# Antibody substitutions against an Anaerobiospirillum cation transporter

The binder, an antibody Fv, covered a helix, a neighboring strand and the adjoining loops of a cation transporter from Anaerobiospirillum. The target sequence may represent only one domain of the protein.

Target: MGFVTNLAIKGKAKFLVSQVQIASMIEGRLRVIYSELKHDAELRSQVHNELSQIKEITSFTINPITGSVVINYDQTKAAQNQFLSELLLQAHAKWQKARA

Starting design: VH: QVQLQESGPGLVKPSETLSLTCTVSGGSVSSDKAIWGWIRQPPGKGLEWIGSIYNRERTFYNPSLKSRVTISVDTSKNQFSLKMNSMTAADTAVYYCARSDVDDDDPDDDDYYGAIHYWGQGTLVTVSS VL: QSALTQPPSVSGAPGQRVAISCTGSSANIKEPFVVHWYQQLPRTAPKLLIYGNKKRPSGVPDRFSGSQSGTSASLVITGLQPEDEADYFCQSAETVDYYAVFGTGTKVTVL

The predicted pose of the binder on its target:
């Protein structure tokens, strides 16, 4: 049962991370570029609403000109969220690989 | 250094259309690193953003003015312009053209977003019969 | 209309400290309140004084400083000098769509 749930979480996290460029990443702060945000106001509104509802996120910004999203999060709470911890793991791996 | 200079009539009759032009020097009006804007200030009062244009075609307007404002770019003259229809006495103000930088060289620094980095000297527009 | 609220005026003697508040009319606890500050000397255009709450452009003295907490931002002038007598405006930009919002303005008087 947990195995199937873990596979679904990993698949979703991998897909989302594949859609963005990781611009920078440090403990508690993730910056991504999602170019579709530059010209799609409905998408910006949707992303704003979704980020606002994630309790582990302490603050975020969306730049409508550059498509940049900065996400600040509570590291302790994020580690206890299966989806967010997997997403951060996938993002970190992608960021390290791009820098290698 | 980027410099901005407003030009246009100082007097407009009620119900007529205001047309202002901003001449850009020391940079290109076509730059994808710049947002070009118009701001106004009634005498002795505060600042009101009118609208901006990015990359010659993406326009952003103050919702309270949107129905009567058009901002456009003339790349051959390195200028951008403001047209405002149906002028009234309440539109009497100093009009500034302006530039905001889209990004800086530090990819971790989005804290400057929306700042107005360059201002013209301003031109007084009076609406009077 | 949704302007940022500032006190209409503040005053101080030369060498003193003055502070100007800038308060938003509504708050989103996860979206940081980021403001920029402009100095407008008499009969001149505004000039960018502080950006990103606290960063000074080149040429702005370090006696000007900015800070932010919650839905409020503050500009502080220490060592007040006669040439600081001006109007000061805060300004923010919306993050979903581009929309610039100015504060109501504060006149600083040097006694």
């Amino acid at each position: 049962m947990g195995f199937v749930t873990n596979l679904a979480i990993k698949g979703k996290a991998k897909f989302l991370v594949s859609q963005v460029q990781i611009a920078s990443m440090i403990e508690g702060r993730l910056r991504v570029i999602y170019s579709e945000l530059k010209h799609d106001a409905e998408l910006r509104s949707q992303v704003h609403n979704e980020l606002s509802q994630i309790k582990e996120i302490t603050s975020f910004t969306i730049n409508p000109i550059t498509g940049s999203v900065v996400i600040n999060y509570d590291q302790t709470k994020a580690a206890q969220n299966q989806f967010l911890s997997e997403l951060l793991l996938q993002a970190h791996a992608k960021w390290q690989k791009a820098r290698a | 250094q980027v410099q901005l200079q407003e030009s246009g009539p100082g007097l407009v009759k009620p119900s007529e259309t205001l047309s202002l032009t901003c001449t850009v020097s020391g940079g290109s009006v076509s730059s994808d690193k710049a947002i070009w804007g118009w701001i106004r200030q009634p005498p002795g009062k505060g600042l009101e953003w009118i609208g901006s244009i990015y990359n010659r075609e993406r326009t952003f307007y103050n919702p309270s003015l949107k129905s009567r404002v058009t901002i456009s770019v003339d790349t051959s003259k390195n200028q951008f312009s403001l047209k405002m229809n149906s002028m009234t006495a309440a539109d009497t103000a100093v009009y500034y053209c302006a530039r905001s930088d889209v990004d800086d060289d530090d990819p971790d620094d989005d804290d400057y977003y929306g700042a107005i980095h360059y201002w013209g000297q301003g031109t007084l527009v009076t609406v009077s019969s | 209309q949704s302007a940022l609220t500032q006190p209409p005026s503040v005053s101080g003697a030369p060498g003193q400290r003055v502070a100007i508040s800038c308060t938003g009319s509504s708050a989103n606890i996860k979206e940081p309140f980021v403001v920029h500050w402009y100095q407008q000397l008499p009969r001149t255009a505004p000039k960018l004084l502080i950006y990103g709450n606290k960063k000074r452009p080149s040429g702005v003295p370090d006696r000007f400083s900015g800070s932010q907490s919650g839905t409020s931002a503050s500009l502080v002038i220490t060592g007040l000098q006669p040439e600081d007598e001006a109007d000061y405006f805060c300004q923010s930009a919306e993050t979903v769509d581009y929309y610039a919002v100015f504060g109501t303005g504060t006149k600083v008087t040097v006694l």

All structures and binding effects were computational predictions, with no experimental measurements behind them. Numbering runs sequentially along each chain, rather than by an antibody scheme. Binder residues are marked heavy or light, and unmarked residues belong to the target. Each trial was compared with the template, the best design up to that point.

## Trial 1: heavy Tyr113Trp

Heavy Tyr113, in CDR-H3, rested against the target's Asn63 and Pro64. With tryptophan, predicted affinity was essentially unchanged, and the template stayed. The larger ring met the same residues, so its extra area apparently offered little.

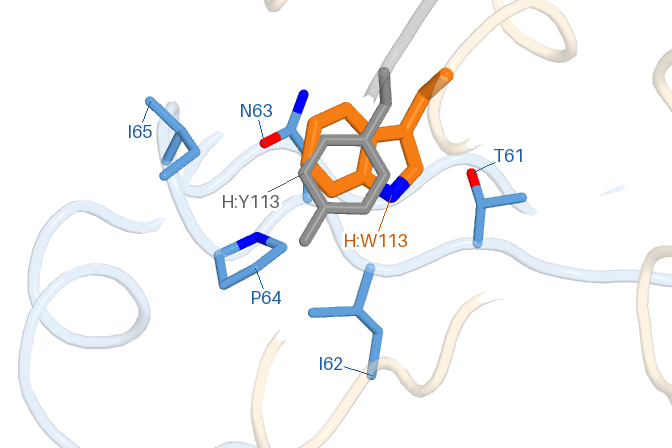
Heavy Tyr113Trp near target Asn63 and Pro64, with the old side chain gray, the new one orange and target residues blue. Here and below, any dashes link polar atoms that lie close in one sampled model; a bond that most other predictions lack is treated as absent in the text.

## Trial 2: light Thr95Gln

Light Thr95, in CDR-L3, lay against Ile62. Glutamine was predicted to boost binding and entered the template. It touched His48 and Thr61 and hydrogen-bonded to the Ile62 backbone. Its longer reach may have helped, although CDR-H3 contacts also rearranged.

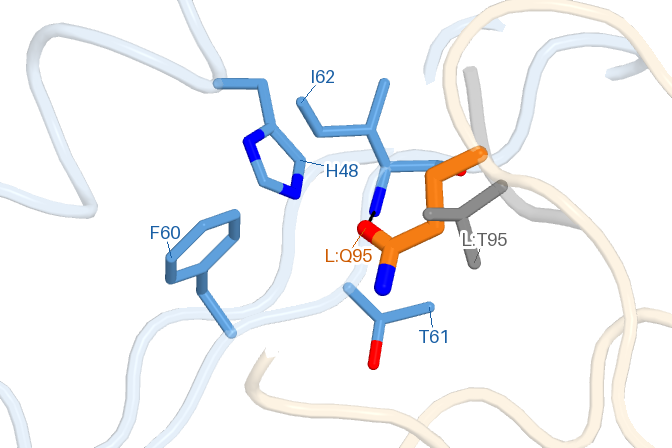
Light Thr95Gln beside target His48, Thr61 and Ile62.

## Trial 3: heavy Asp106Tyr/Tyr113Leu, light Glu94Ile

Heavy Asp106 grazed Arg31, heavy Tyr113 covered Asn63 and Pro64, and light Glu94 brushed Pro64. Predicted affinity fell, and the substitutions were dropped. The new tyrosine found no steady partner, leucine reached only Asn63, and isoleucine skimmed Thr61. Nearby CDR-H3 contacts with Ser24 and Ile26 disappeared, suggesting a disturbed loop.

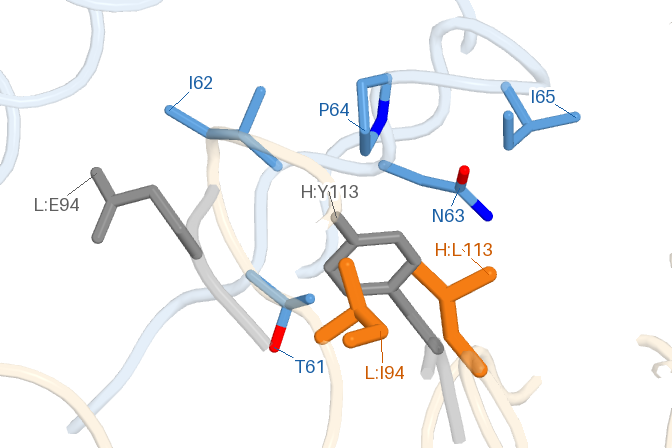
Heavy Tyr113Leu and light Glu94Ile along target Thr61 to Ile65.

## Trial 4: heavy Val102Ile/Pro107Ala/Asp110Ser

In CDR-H3, heavy Val102 touched Ile65, and the heavy Pro107 backbone bonded to Ser24 and Arg31. Heavy Asp110 formed a salt bridge with Arg29 and hydrogen bonds with Arg31 and Asn72. The calculation disfavored this set, leaving the template intact. Isoleucine still met Ile65, but alanine lost contact and neutral serine could not replace the salt bridge, plausibly loosening the loop.

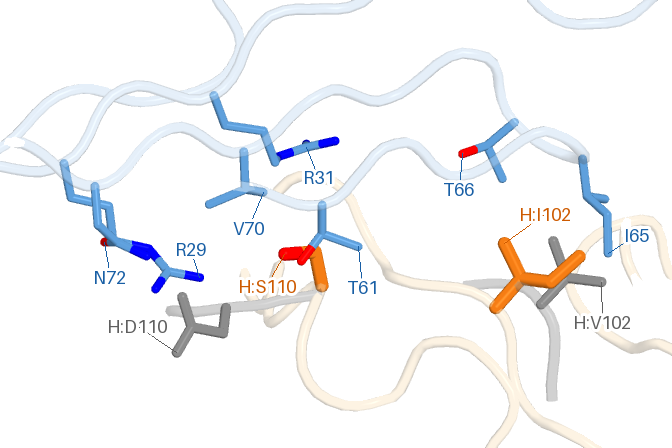
Heavy Asp110Ser and Val102Ile with target Arg29, Arg31, Ile65 and Asn72.

## Trial 5: heavy Asp104Glu/Asp109Glu, light Ile29Lys

Heavy Asp104 and light Ile29 had no steady target contacts, while heavy Asp109 bonded to Arg31 through its backbone. The variant was predicted to bind more tightly and became the template.

The pose shifted. Heavy Glu104 formed a salt bridge with Lys38, heavy Glu109 paired with Arg31 and hydrogen-bonded to Asn63, and both touched Thr66. Light Lys29 only grazed Thr58. Glutamate's extra methylene probably brought the acids within reach of the basic residues, though no substitution was tested separately.

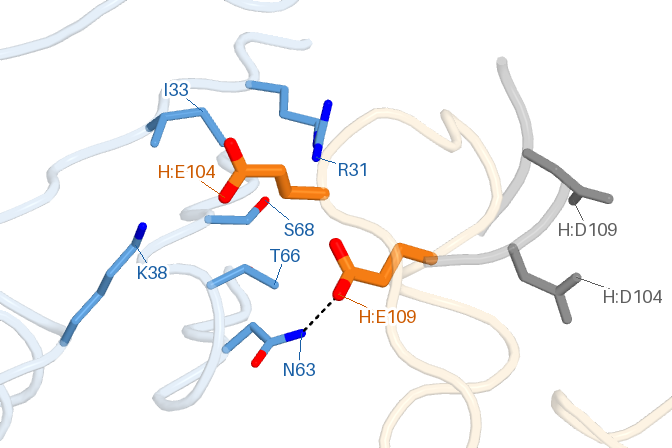
Heavy Asp109Glu and Asp104Glu near target Arg31, Lys38 and Asn63, with the old binder laid onto the new pose.

## Trial 6: heavy Ile35Phe/Glu104Arg, light Tyr98Leu

Heavy Ile35 and light Tyr98 flanked Ile65, and heavy Glu104 engaged Arg31, Lys38 and Thr66. Predicted affinity fell sharply, so the set was discarded. Phenylalanine and leucine both still reached Ile65, but arginine had no stable partner, and heavy Glu109 lost its salt bridge. Reversing the charge beside a basic patch was a likely contributor.

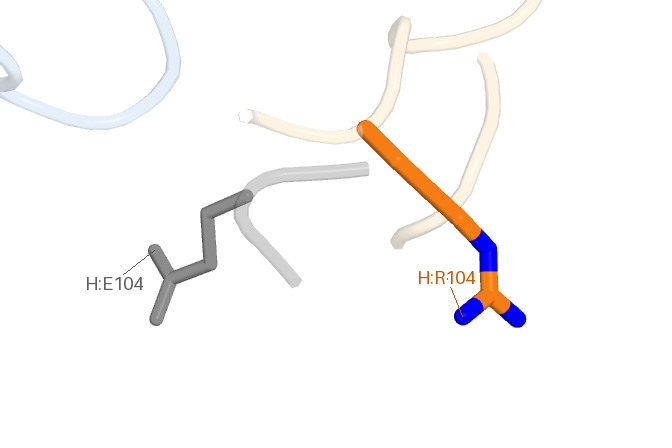
Heavy Glu104Arg, with the old binder laid onto the new pose and no target residue close enough to draw.

## Trial 7: heavy Pro107Glu/Asp110Glu, light Pro32Lys

Heavy Pro107 now only brushed Arg29, heavy Asp110 paired with Arg29 and touched Val70, and light Pro32 rested on Thr61. The calculation favored the combination, and it was carried forward.

Heavy Glu107 hydrogen-bonded to Ser24 and, through its backbone, to Arg29, while heavy Glu110 kept the aspartate's contacts. Light Lys32 added a backbone-to-backbone hydrogen bond with Phe60. Proline lacks an amide hydrogen, so replacing it may have allowed this pairing.

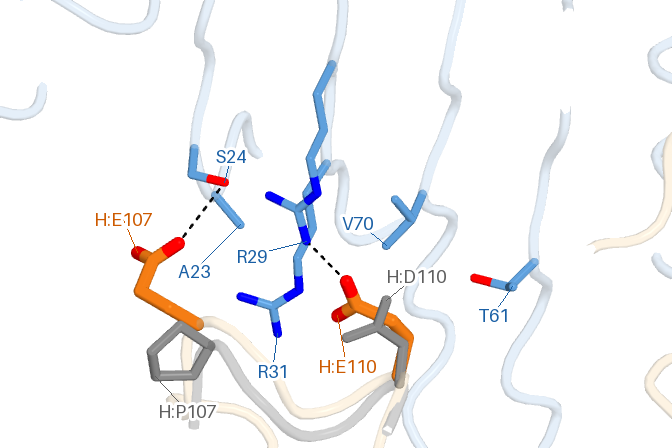
Heavy Asp110Glu and Pro107Glu near target Ser24, Arg29 and Val70.

## Trial 8: heavy Tyr54Thr, light Lys32Arg/Gln95Asn

Heavy Tyr54 leaned on Ile65, light Lys32 engaged Phe60 and Thr61, and light Gln95 held Thr61 and Ile62. Predicted binding held level, and the template was retained. Arginine and asparagine preserved the earlier contacts, hydrogen bonds included. Threonine hardly reached Ile65, suggesting that this ring was dispensable in that setting.

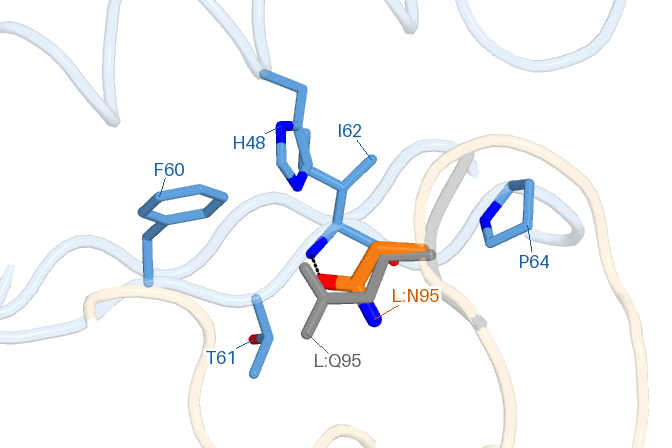
Light Gln95Asn beside target Thr61 and Ile62.

## Trial 9: heavy Glu104Ser/Tyr113Arg, light Val96Ile

Heavy Glu104 was paired with Lys38, heavy Tyr113 covered Asn63 and Pro64, and light Val96 met the helix at Arg44, Ser45 and His48. These substitutions were predicted to diminish binding and were not kept. Isoleucine reproduced the valine's contacts, whereas serine lost touch with the target and arginine left Pro64. The missing salt bridge again offered a plausible explanation.

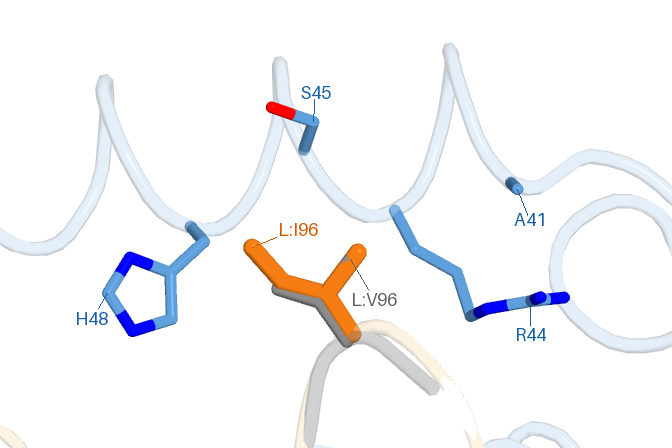
Light Val96Ile against target Arg44, Ser45 and His48.

## Trial 10: heavy Tyr113Leu, light Lys32Ala/Gln95Thr

Heavy Tyr113 sat on Asn63 and Pro64, while light Lys32 and light Gln95 bonded to the backbones of Phe60 and Ile62, respectively. Predicted affinity was about the same, and the template remained.

Leucine touched only Asn63, and alanine kept the Phe60 bond, which needs no particular side chain. Threonine lay against Ile62 and Pro64 without a hydrogen bond. The contacts did not explain why glutamine's earlier advantage was not evident here.

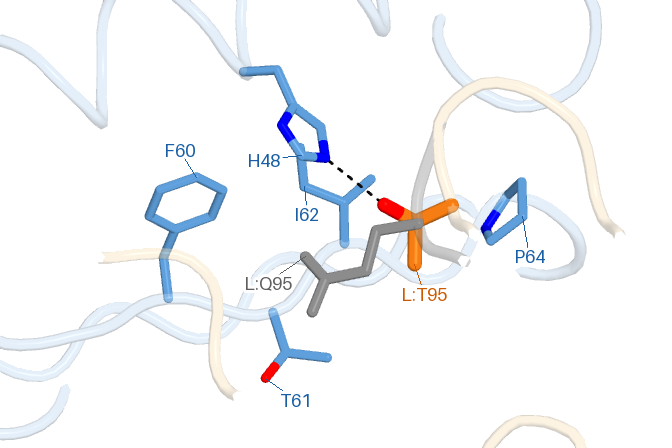
Light Gln95Thr near target Thr61, Ile62 and Pro64.

## Trial 11: heavy Ile35Val/Tyr113Leu, light Glu31Ala

Heavy Ile35 touched Ile65, and heavy Tyr113 met Asn63 and Pro64. Light Glu31 lay against His48 and Phe60, hydrogen-bonding to the histidine. The calculation showed no clear preference, so nothing was adopted. Valine still reached Ile65, leucine met only Asn63, and alanine retained the packing without the hydrogen bond. Smaller side chains seemed tolerable at these positions.

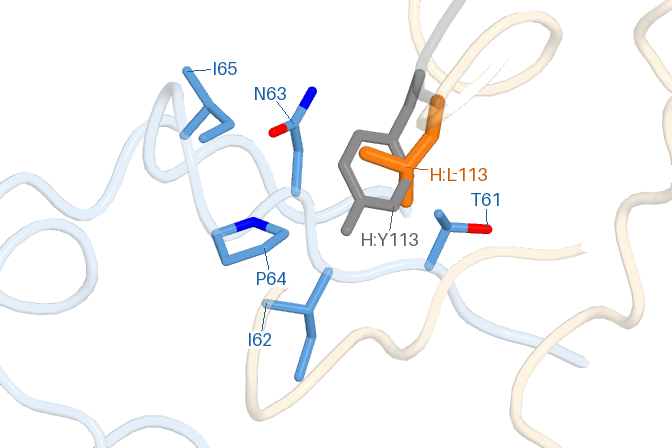
Heavy Tyr113Leu near target Asn63 and Pro64.

## Trial 12: heavy Glu110Asp, light Glu31Ala/Ala100Leu

Heavy Glu110 engaged Arg29 and Val70, light Glu31 met His48 and Phe60, and light Ala100 had no steady contact. Predicted affinity rose, making this the template.

Aspartate kept the salt bridge, alanine kept the packing, and leucine made no lasting target contact. Heavy Glu104 gained a contact with Ile33. The substituted residues' own contacts did not account for the gain, which may have been indirect.

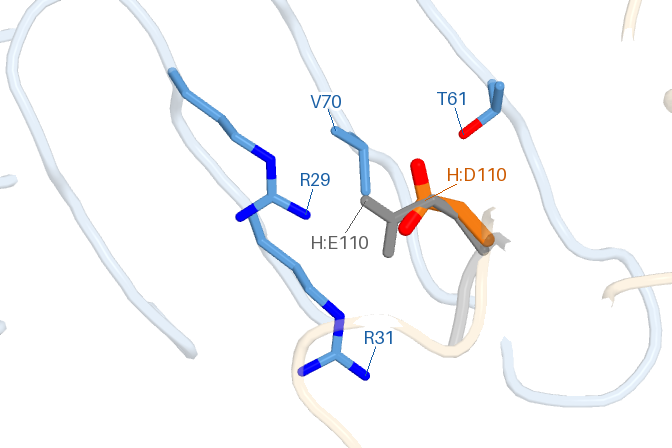
Heavy Glu110Asp beside target Arg29 and Val70.

## Trial 13: heavy Val102Leu

Heavy Val102 rested on Ile65. The leucine variant was predicted to bind more weakly and was set aside. Leucine reached both Ile65 and Thr66, but heavy Glu104 lost its contacts with Arg31, Ile33 and Lys38. Added bulk probably shifted the loop, sacrificing a salt bridge for a little packing.

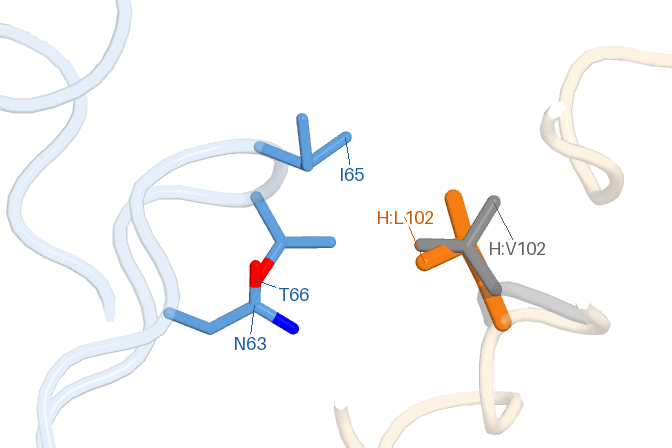
Heavy Val102Leu beside target Ile65 and Thr66.

## Trial 14: heavy Glu104Asp, light Asn28Glu/Gln95Phe

Heavy Glu104 engaged Arg31, Ile33, Lys38 and Thr66, light Asn28 hydrogen-bonded to Ser52, and light Gln95 bonded to the Ile62 backbone. Predicted affinity was lower, and the template stood.

Aspartate only grazed Arg31, suggesting that negative charge was insufficient without reach. Heavy Glu107 also lost salt bridges to Arg29 and Arg31. Light Glu28 touched His48 and light Phe95 met Thr61 and Ile62, but neither retained its predecessor's hydrogen bond.

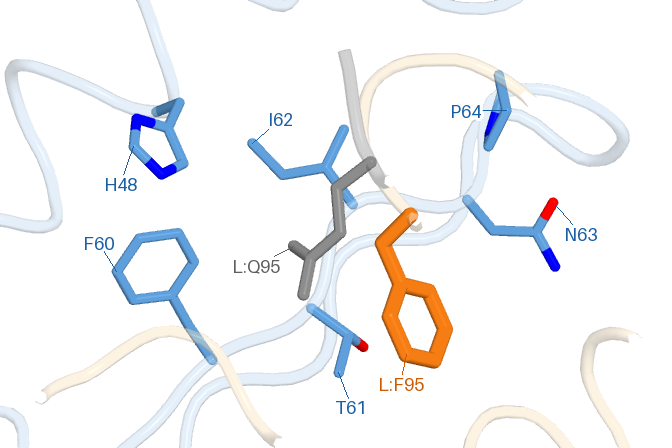
Light Gln95Phe beside target Thr61 and Ile62.

## Trial 15: heavy Arg58Tyr/Phe60Arg/Tyr113Arg

In CDR-H2, heavy Arg58 hydrogen-bonded to the backbones of Lys38, Pro64 and Ile65, and heavy Phe60 lay against Ile65. Heavy Tyr113 covered Asn63 and Pro64. The calculation strongly disfavored the set, and it was dropped.

Tyrosine only skimmed Lys38 and His39. Heavy Arg60 bonded to the Pro64 backbone but sat near the like-charged Arg44, and heavy Arg113 moved to Thr61 and Ile62. Heavy Glu104 lost its salt bridge. Lost backbone bonds and charge repulsion probably both contributed.

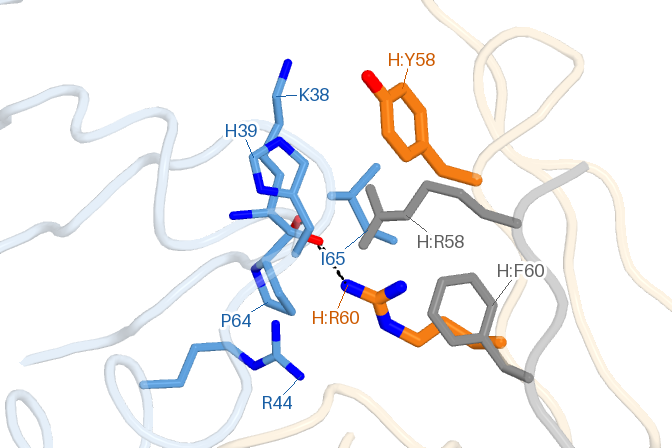
Heavy Arg58Tyr and Phe60Arg near target Lys38, Arg44, Pro64 and Ile65.

## The final design

The best design came from trial 12 and had a confidently modelled interface. Its predicted affinity was much higher than that of the starting design. It carried heavy Asp104Glu/Pro107Glu/Asp109Glu and light Ile29Lys/Glu31Ala/Pro32Lys/Thr95Gln/Ala100Leu, with heavy position 110 back at aspartate.

Final design: VH: QVQLQESGPGLVKPSETLSLTCTVSGGSVSSDKAIWGWIRQPPGKGLEWIGSIYNRERTFYNPSLKSRVTISVDTSKNQFSLKMNSMTAADTAVYYCARSDVDEDDEDEDDYYGAIHYWGQGTLVTVSS VL: QSALTQPPSVSGAPGQRVAISCTGSSANKKAKFVVHWYQQLPRTAPKLLIYGNKKRPSGVPDRFSGSQSGTSASLVITGLQPEDEADYFCQSAEQVDYYLVFGTGTKVTVL

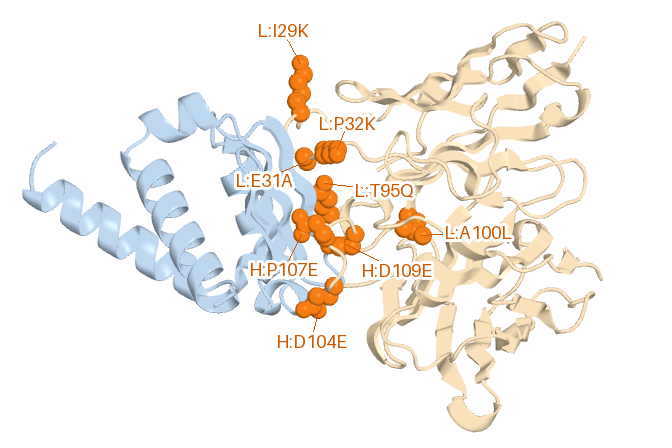
The final complex, with the target pale blue, the binder pale orange and side chains that differ from the start as orange spheres.

## What this target wants from a binder

The predictions favored an acidic CDR-H3 facing the target's Arg29, Arg31 and Lys38: glutamate at heavy 104, 107 and 109, and either acid at heavy 110. Around Ile65, they favored a nonpolar cluster, including a compact valine at heavy 102, with heavy Arg58 bonding to the nearby backbone.

In the light chain, the favored designs bonded to the Phe60 backbone through Lys30 and a non-proline residue at 32. They placed glutamine or asparagine at 95 against Ile62, a branched nonpolar residue at 96 against the helix, and Asp97 opposite Arg44.

The calculations disfavored enlarging heavy 102, as well as combinations that shortened, neutralized or reversed heavy Glu104, removed the acid at heavy 110, or put arginine at heavy 60 or 113. Most of this evidence came from grouped substitutions, so the individual preferences remained inferences.